The target is an RxLR effector protein from the plant pathogen Phytophthora parasitica. The site considered here is mostly helical, with aromatic and aliphatic side chains lying among charged ones, and the binder is a 63-residue miniprotein that meets it with two helices.

Target sequence: MFFKANIDKHCGDSTYKWWNLVGLNKLVPAKKDLTYEEITAVLKNIQSTEEFRVYKHFAADFDEHMINMFGSSYNRPEVFFDKNATPLEKMARAQIWAKTNREDHHVKEFLGLLRPRGQELSKNELAKDPFYQHYLKVMKQKAGG

Starting binder sequence: MKKNPDLTFEEKQHLLSLGYDASRLARKVKSKDEKEIAIRIIRKLANEVKGLDDYFDEFIKNA

Modelled complex:
């Protein structure tokens, strides 16, 4: 692990950079303050596009790399989103976590939904996070079929 | 988006990392359309920087 990019490096490897590189930024409304209902509708429209499929590969590889690094005492990742990431891209990440069967505790770690000592948040606290709720919804849809 | 011929060493390394990752993805995907998108990304990255054409040409060759 002598030449690996430092996890604390900014911007170059973020999933939001890939979102823009594949052209998803041009397929979505430019509006910055979409409601979560609007976000869900946009995601439904773009999720079948070739751009989204390529983005999904990049995002899944990013997540796999981060998960592999969770076992590292030296290089444990703490930053999972670009500082410029939008709620729409964050919702897309949540959907991809469900579609790639990411484990619940990893999703909670990505979203910062763990107490400092790893204690579980209450069900009511988790219910307030729209990205975690979307992950759960998509997981349920897959199981119920 | 902006032309930037004076990118820092760190910024150039990030572009090369993205190009390498796009090349690996192009080899991994089964869809011709997905492969073409990944190759398009490599070309877009190559247009953002001067002096790295040999690296990006190699990424396309290995795609």
């Amino acid at each position: 692990m002598f030449f690996k990019a430092n996890i604390d490096k900014h911007c170059g490897d973020s999933t939001y950079k890939w979102w823009n590189l594949v052209g998803l930024n041009k397929l979505v409304p430019a509006k910055k303050d979409l409601t979560y209902e609007e976000i869900t509708a946009v995601l439904k429209n773009i999720q079948s596009t070739e751009e989204f499929r390529v983005y999904k590969h990049f995002a899944a590889d990013f997540d796999e790399h981060m998960i592999n690094m969770f076992g590292s005492s030296y290089n444990r990742p703490e930053v999972f989103f670009d500082k410029n990431a939008t709620p729409l891209e964050k919702m897309a990440r949540a959907q991809i976590w469900a579609k790639t069967n990411r484990e619940d505790h990893h999703v909670k770690e990505f979203l910062g939904l763990l107490r400092p000592r790893g204690q579980e948040l209450s069900k009511n606290e988790l219910a307030k996070d729209p990205f975690y709720q979307h992950y759960l919804k998509v997981m349920k849809q897959k199981a119920g079929g | 988006m902006k032309k930037n011929p004076d990118l820092t060493f760190e910024e150039k390394q990030h572009l090369l990392s993205l190009g390498y990752d796009a090349s690996r993805l192009a080899r991994k995907v089964k869809s011709k359309d997905e492969k073409e998108i990944a190759i398009r990304i490599i070309r877009k990255l190559a247009n953002e920087v001067k002096g790295l054409d040999d690296y990006f040409d190699e990424f396309i060759k290995n795609a």

All the structures and binding outcomes that follow come from computation, and none has been measured. Each design is made from, and compared with, the working design, meaning the best one so far.

What happens when Leu25, in the binder's first helix, becomes isoleucine? With Leu25Ile, predicted affinity rises, and this becomes the working design. Both side chains rest against the target's His57 and Phe58, while the neighbouring binder residue Arg24 gains a salt bridge to target Asp61. Branching closer to the backbone may seat this stretch of helix more favorably while keeping it nonpolar.

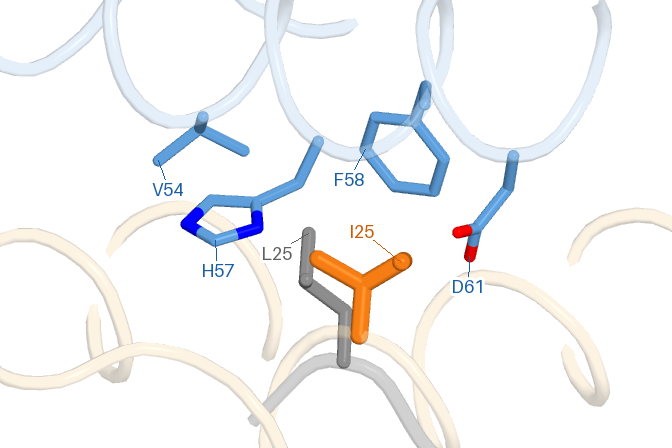
Leu25Ile beside target Val54, His57, Phe58 and Asp61, with the old side chain in gray, the new one in orange and target residues in blue. Dashes in these pictures mark polar contacts in a single prediction; the text goes by what most predictions agree on, which may be fewer bonds.

How does the binder respond to two lysines, Pro5Lys in a loop and Ile25Lys in the first helix? This design scores far below the working design and is set aside. Pro5 has no lasting contact with the target and Ile25 lies against target His57 and Phe58, but the variant cannot be placed reliably. A charge in that aromatic patch is a plausible cause, although losing the loop's proline could also matter.

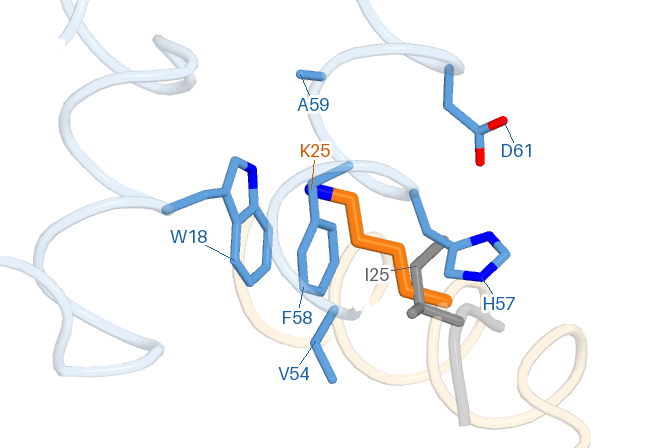
Ile25Lys laid onto the earlier design's pose, near target Trp18, Val54, His57 and Phe58.

What about Gln13Met in the first helix together with Ile41Val in the second? The result is expected to be a stronger binder, and both substitutions are carried forward. Gln13 touches target Phe3, whereas methionine touches Phe2. Valine keeps isoleucine's contacts with target Trp18, Leu21 and Val22. Elsewhere, binder Lys28 reaches target His57, and binder Lys44 settles against target Leu21 and hydrogen bonds to its backbone. Methionine may suit an aromatic neighbour, or the smaller valine may let the helix approach more closely, but their effects cannot be separated.

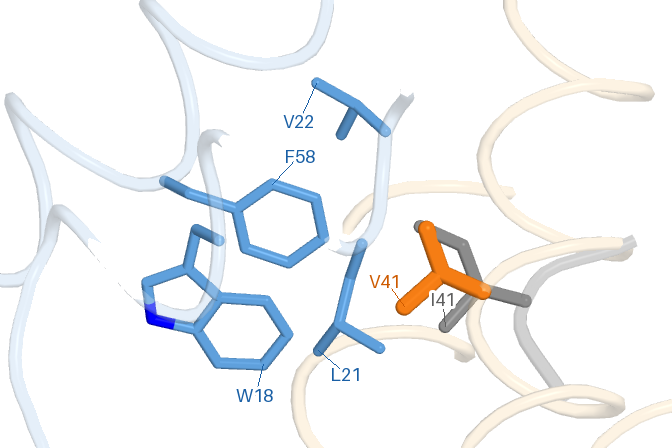
Ile41Val with target Trp18, Leu21, Val22 and Phe58.

Suppose Glu34Gln turns an acid in the second helix into its amide: what follows? Predicted affinity falls sharply, so glutamate stays. Glu34 lies against target Glu50, Arg53 and Val54 and forms a salt bridge with the arginine. Glutamine loses Arg53, keeps the other two and hydrogen bonds to Glu50. Binder Ser31 also gains a hydrogen bond to that glutamate, and binder Asp33 no longer holds a like charge close to it. These apparent gains seem too small to replace the salt bridge.

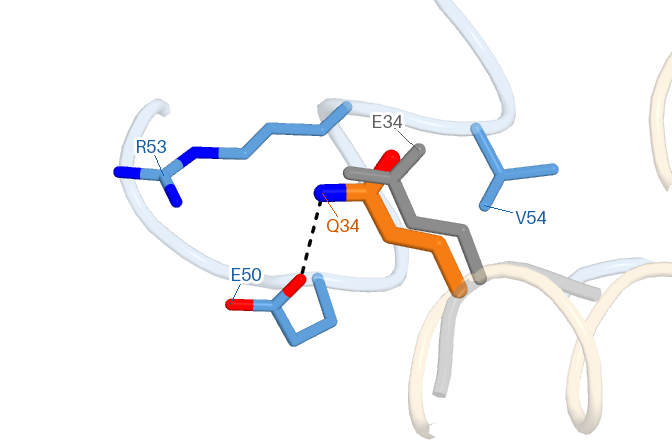
Glu34Gln with target Glu50, Arg53 and Val54.

What does an aromatic ring do in the first helix, through Leu16Tyr? The score is essentially unchanged, and the working design keeps leucine. Either residue leans on target Phe2, which suggests that the ring adds little to a contact leucine already supplies.

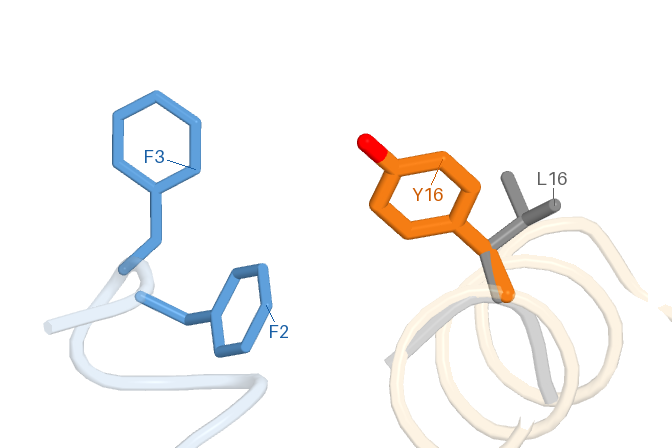
Leu16Tyr beside target Phe2 and Phe3.

And if Val29Ala shortens a side chain in a binder loop? That design is much inferior by the score and is dropped. Valine touches target His57, while alanine makes no persistent contact, and binder Lys28 loses His57 as well. Valine's branched side chain probably helps hold the end of the first helix against the target.

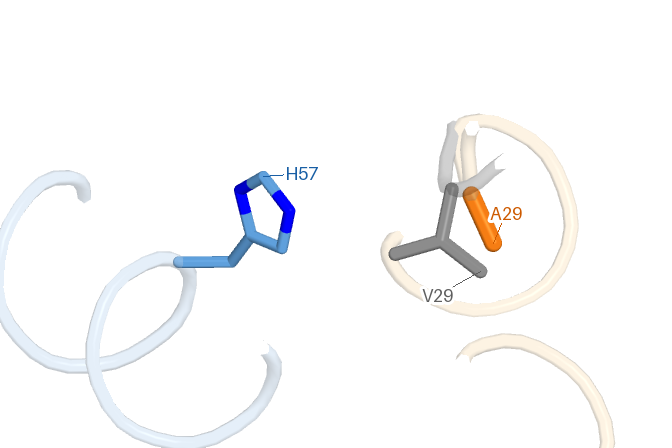
Val29Ala next to target His57.

How does Val41Glu, an acid in the second helix, fare? It is expected to give a far weaker binder, and valine is retained. Val41 sits among target Trp18, Leu21 and Val22, and with glutamate no dependable binding arrangement emerges. The likely reason is that a carboxylate must shed water to enter this nonpolar patch and finds no countercharge there, a cost that neither valine nor isoleucine pays.

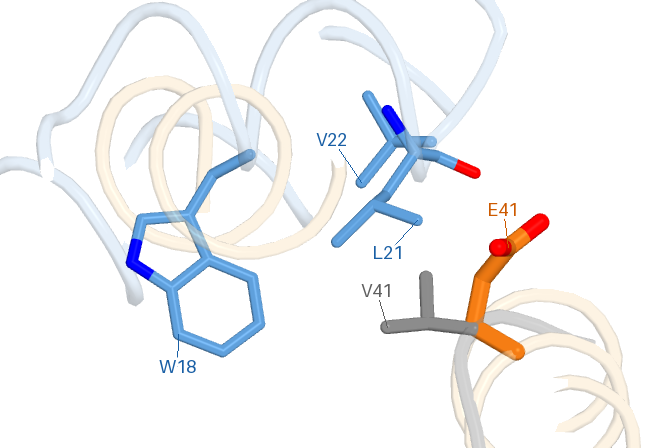
Val41Glu laid onto the earlier design's pose, with target Trp18, Leu21 and Val22.

What does the same acid do in the first helix, as Ser17Glu? Predicted affinity holds about level, and serine stays. Serine contacts target Ile7, whereas glutamate only grazes Phe3, Lys4 and Ile7. The longer side chain may keep its charge in water, where it would cost little and contribute little.

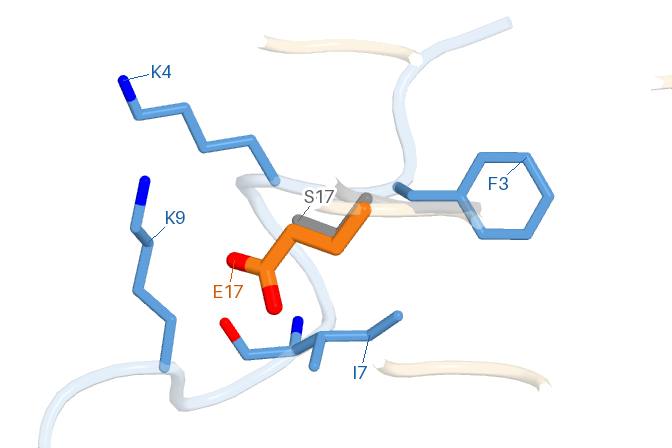
Ser17Glu near target Phe3, Lys4, Ile7 and Lys9.

What comes of enlarging a nonpolar residue in the first helix with Ala22Ile? The design scores far below the working design, which keeps alanine. Its methyl group lies against target Phe58, and the isoleucine variant has no trustworthy placement on the target. There is probably too little room here for a larger, branched side chain, however suitable its chemistry.

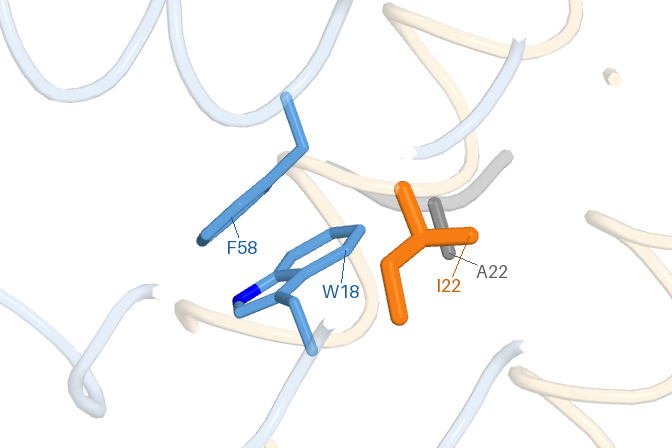
Ala22Ile with target Trp18 and Phe58.

What if Ile37Val removes one carbon from the second helix? The two designs score about alike, so isoleucine remains. Both residues meet target Val22, Glu50, Glu51 and Val54. Because valine reaches the same partners, the extra carbon appears dispensable.

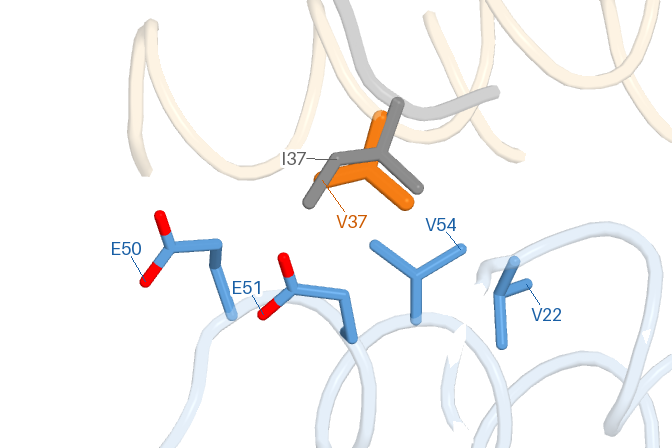
Ile37Val among target Val22, Glu50, Glu51 and Val54.

Where does His14Asn, which trades a ring for an amide in the first helix, leave the binder? Predicted affinity hardly moves, and the substitution is not adopted. Histidine rests on target Ile7, while asparagine lies against Cys11 and Gly12, and binder Lys28 parts from target His57. The contacts gained may roughly balance those lost.

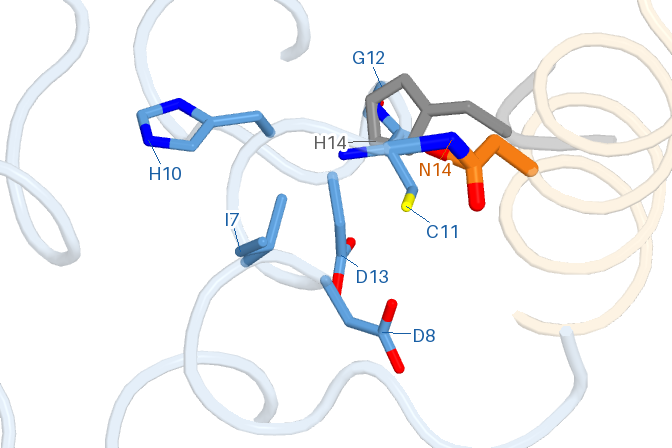
His14Asn near target Ile7, Cys11, Gly12 and Asp13.

How about a longer nonpolar side chain in the second helix, Ala38Leu? A much weaker binder is expected, and alanine is kept. Ala38 has no regular partner on the target, whereas leucine reaches Val54 and Phe58. However, binder Val41 loses target Trp18, and binder Lys28 loses target His57. Leucine may act as a wedge, making its own contacts at the expense of the surrounding fit.

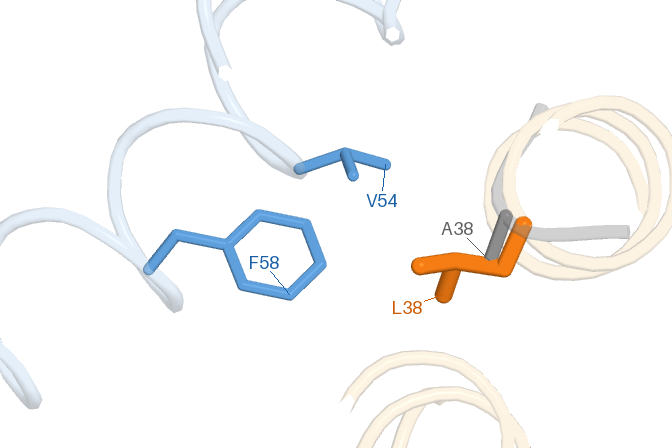
Ala38Leu with target Val54 and Phe58.

What is the effect of Glu34Ala, which leaves a methyl group at this position in the second helix? Predicted affinity falls steeply, and the working design stands. Alanine can neither form glutamate's salt bridge to target Arg53 nor offer as much surface to Glu50 and Val54, and the complex cannot be modelled with confidence. Since the similarly sized glutamine also fares poorly, charge looks like the important property.

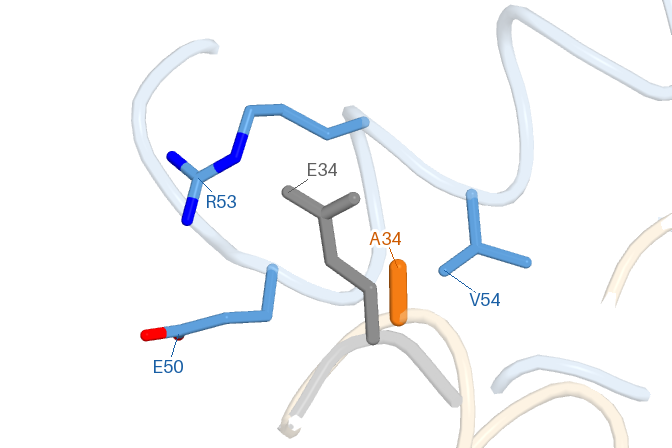
Glu34Ala laid onto the earlier design's pose, with target Glu50, Arg53 and Val54.

Back in the first helix, what does Ile25Tyr bring? This design is superior by the score and takes over as the working design. Tyrosine keeps isoleucine's contacts with target His57 and Phe58 and adds Val54, while binder Ala22 now meets target Trp18. Binder Arg24 loses its salt bridge to target Asp61, and binder Lys28 leaves His57. The broad ring seems to cover this partly aromatic surface well enough to outweigh those losses.

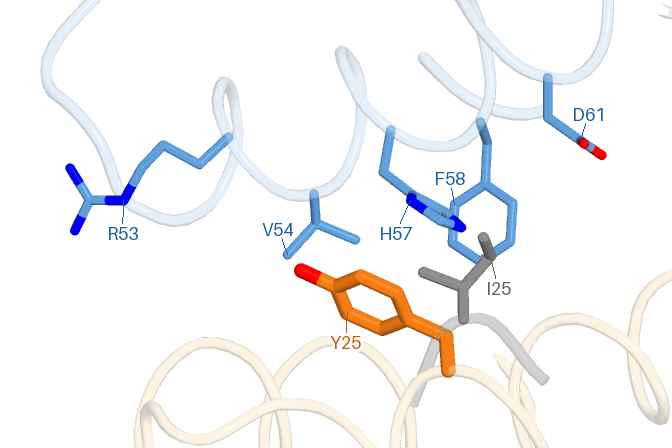
Ile25Tyr with target Arg53, Val54, His57, Phe58 and Asp61.

What happens when two acids in the second helix change together, Glu34Met and Glu48Lys? The pair scores far below the working design, and neither is kept. Beforehand, Glu34 forms a salt bridge with target Arg53, despite lying near the like charge of target Glu50, and Glu48 forms one with target Lys17. Afterwards, the binder's position is uncertain. Methionine removes one attraction and lysine could turn the other into a repulsion, though the share due to each is unknown.

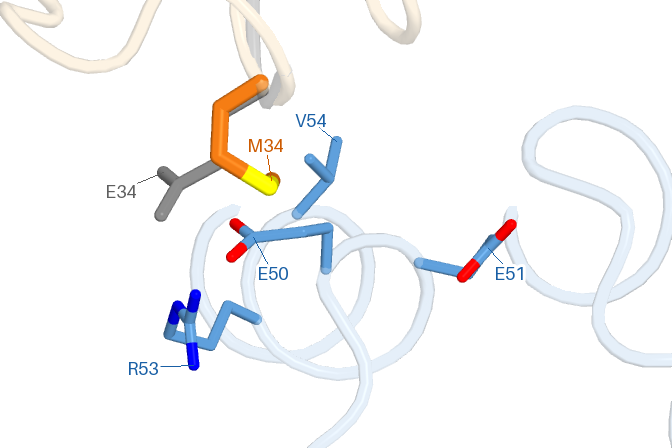
Glu34Met laid onto the earlier design's pose, with target Glu50, Glu51, Arg53 and Val54.

How does a positive charge in the first helix, His14Lys, play out? Predicted affinity falls a long way, so histidine stays. In the current working design it touches target Ile7, Cys11 and Asp13 and hydrogen bonds to the aspartate. Lysine touches only Asp13, and the binder shifts on the target. Given that asparagine is tolerated in an earlier design, this position may prefer a compact polar residue to a long charged one, even with an acid nearby.

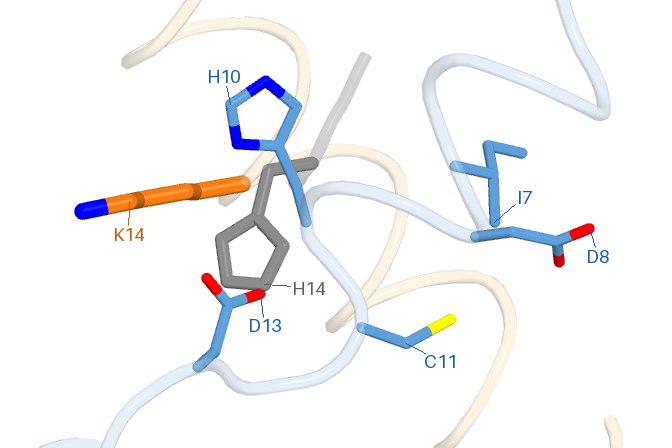
His14Lys near target Ile7, His10, Cys11 and Asp13.

The best design overall is the one produced by Ile25Tyr. It differs from the start by Gln13Met, Leu25Tyr and Ile41Val, scores far above it, and has a confidently predicted interface.

Final binder sequence: MKKNPDLTFEEKMHLLSLGYDASRYARKVKSKDEKEIAIRVIRKLANEVKGLDDYFDEFIKNA

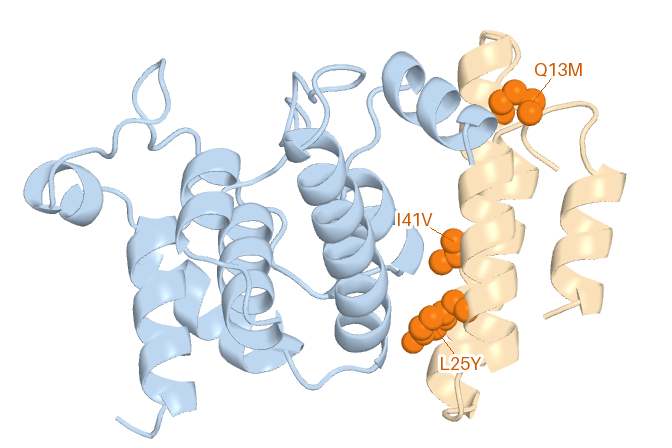
The whole final complex, with the target in pale blue, the binder in pale orange and the side chains that differ from the start as orange spheres.

Against this target, the predictions favor a closely fitted nonpolar core. Binder position 25 does best with tyrosine, among the residues tried, spanning target Val54, His57 and Phe58. Position 41 suits a branched aliphatic residue against target Leu21 and Val22, position 37 accepts isoleucine or valine, and loop position 29 prefers valine to alanine. Binder positions 22 and 38 are best left small.

Around that core, the predictions favor glutamate at binder position 34, paired with target Arg53, and a compact polar residue such as histidine at position 14. In the final model, binder Asp21 and Glu48 also pair with target Lys4 and Lys17, binder Lys44 hydrogen bonds to the backbone of target Leu21, and binder Met13 rests on target Phe3, though no design tests these individually. Binder positions 16 and 17 appear more forgiving. The changes to avoid are charge in the nonpolar core, added bulk at 22 or 38, lysine at 14 and loss of the acid at 34.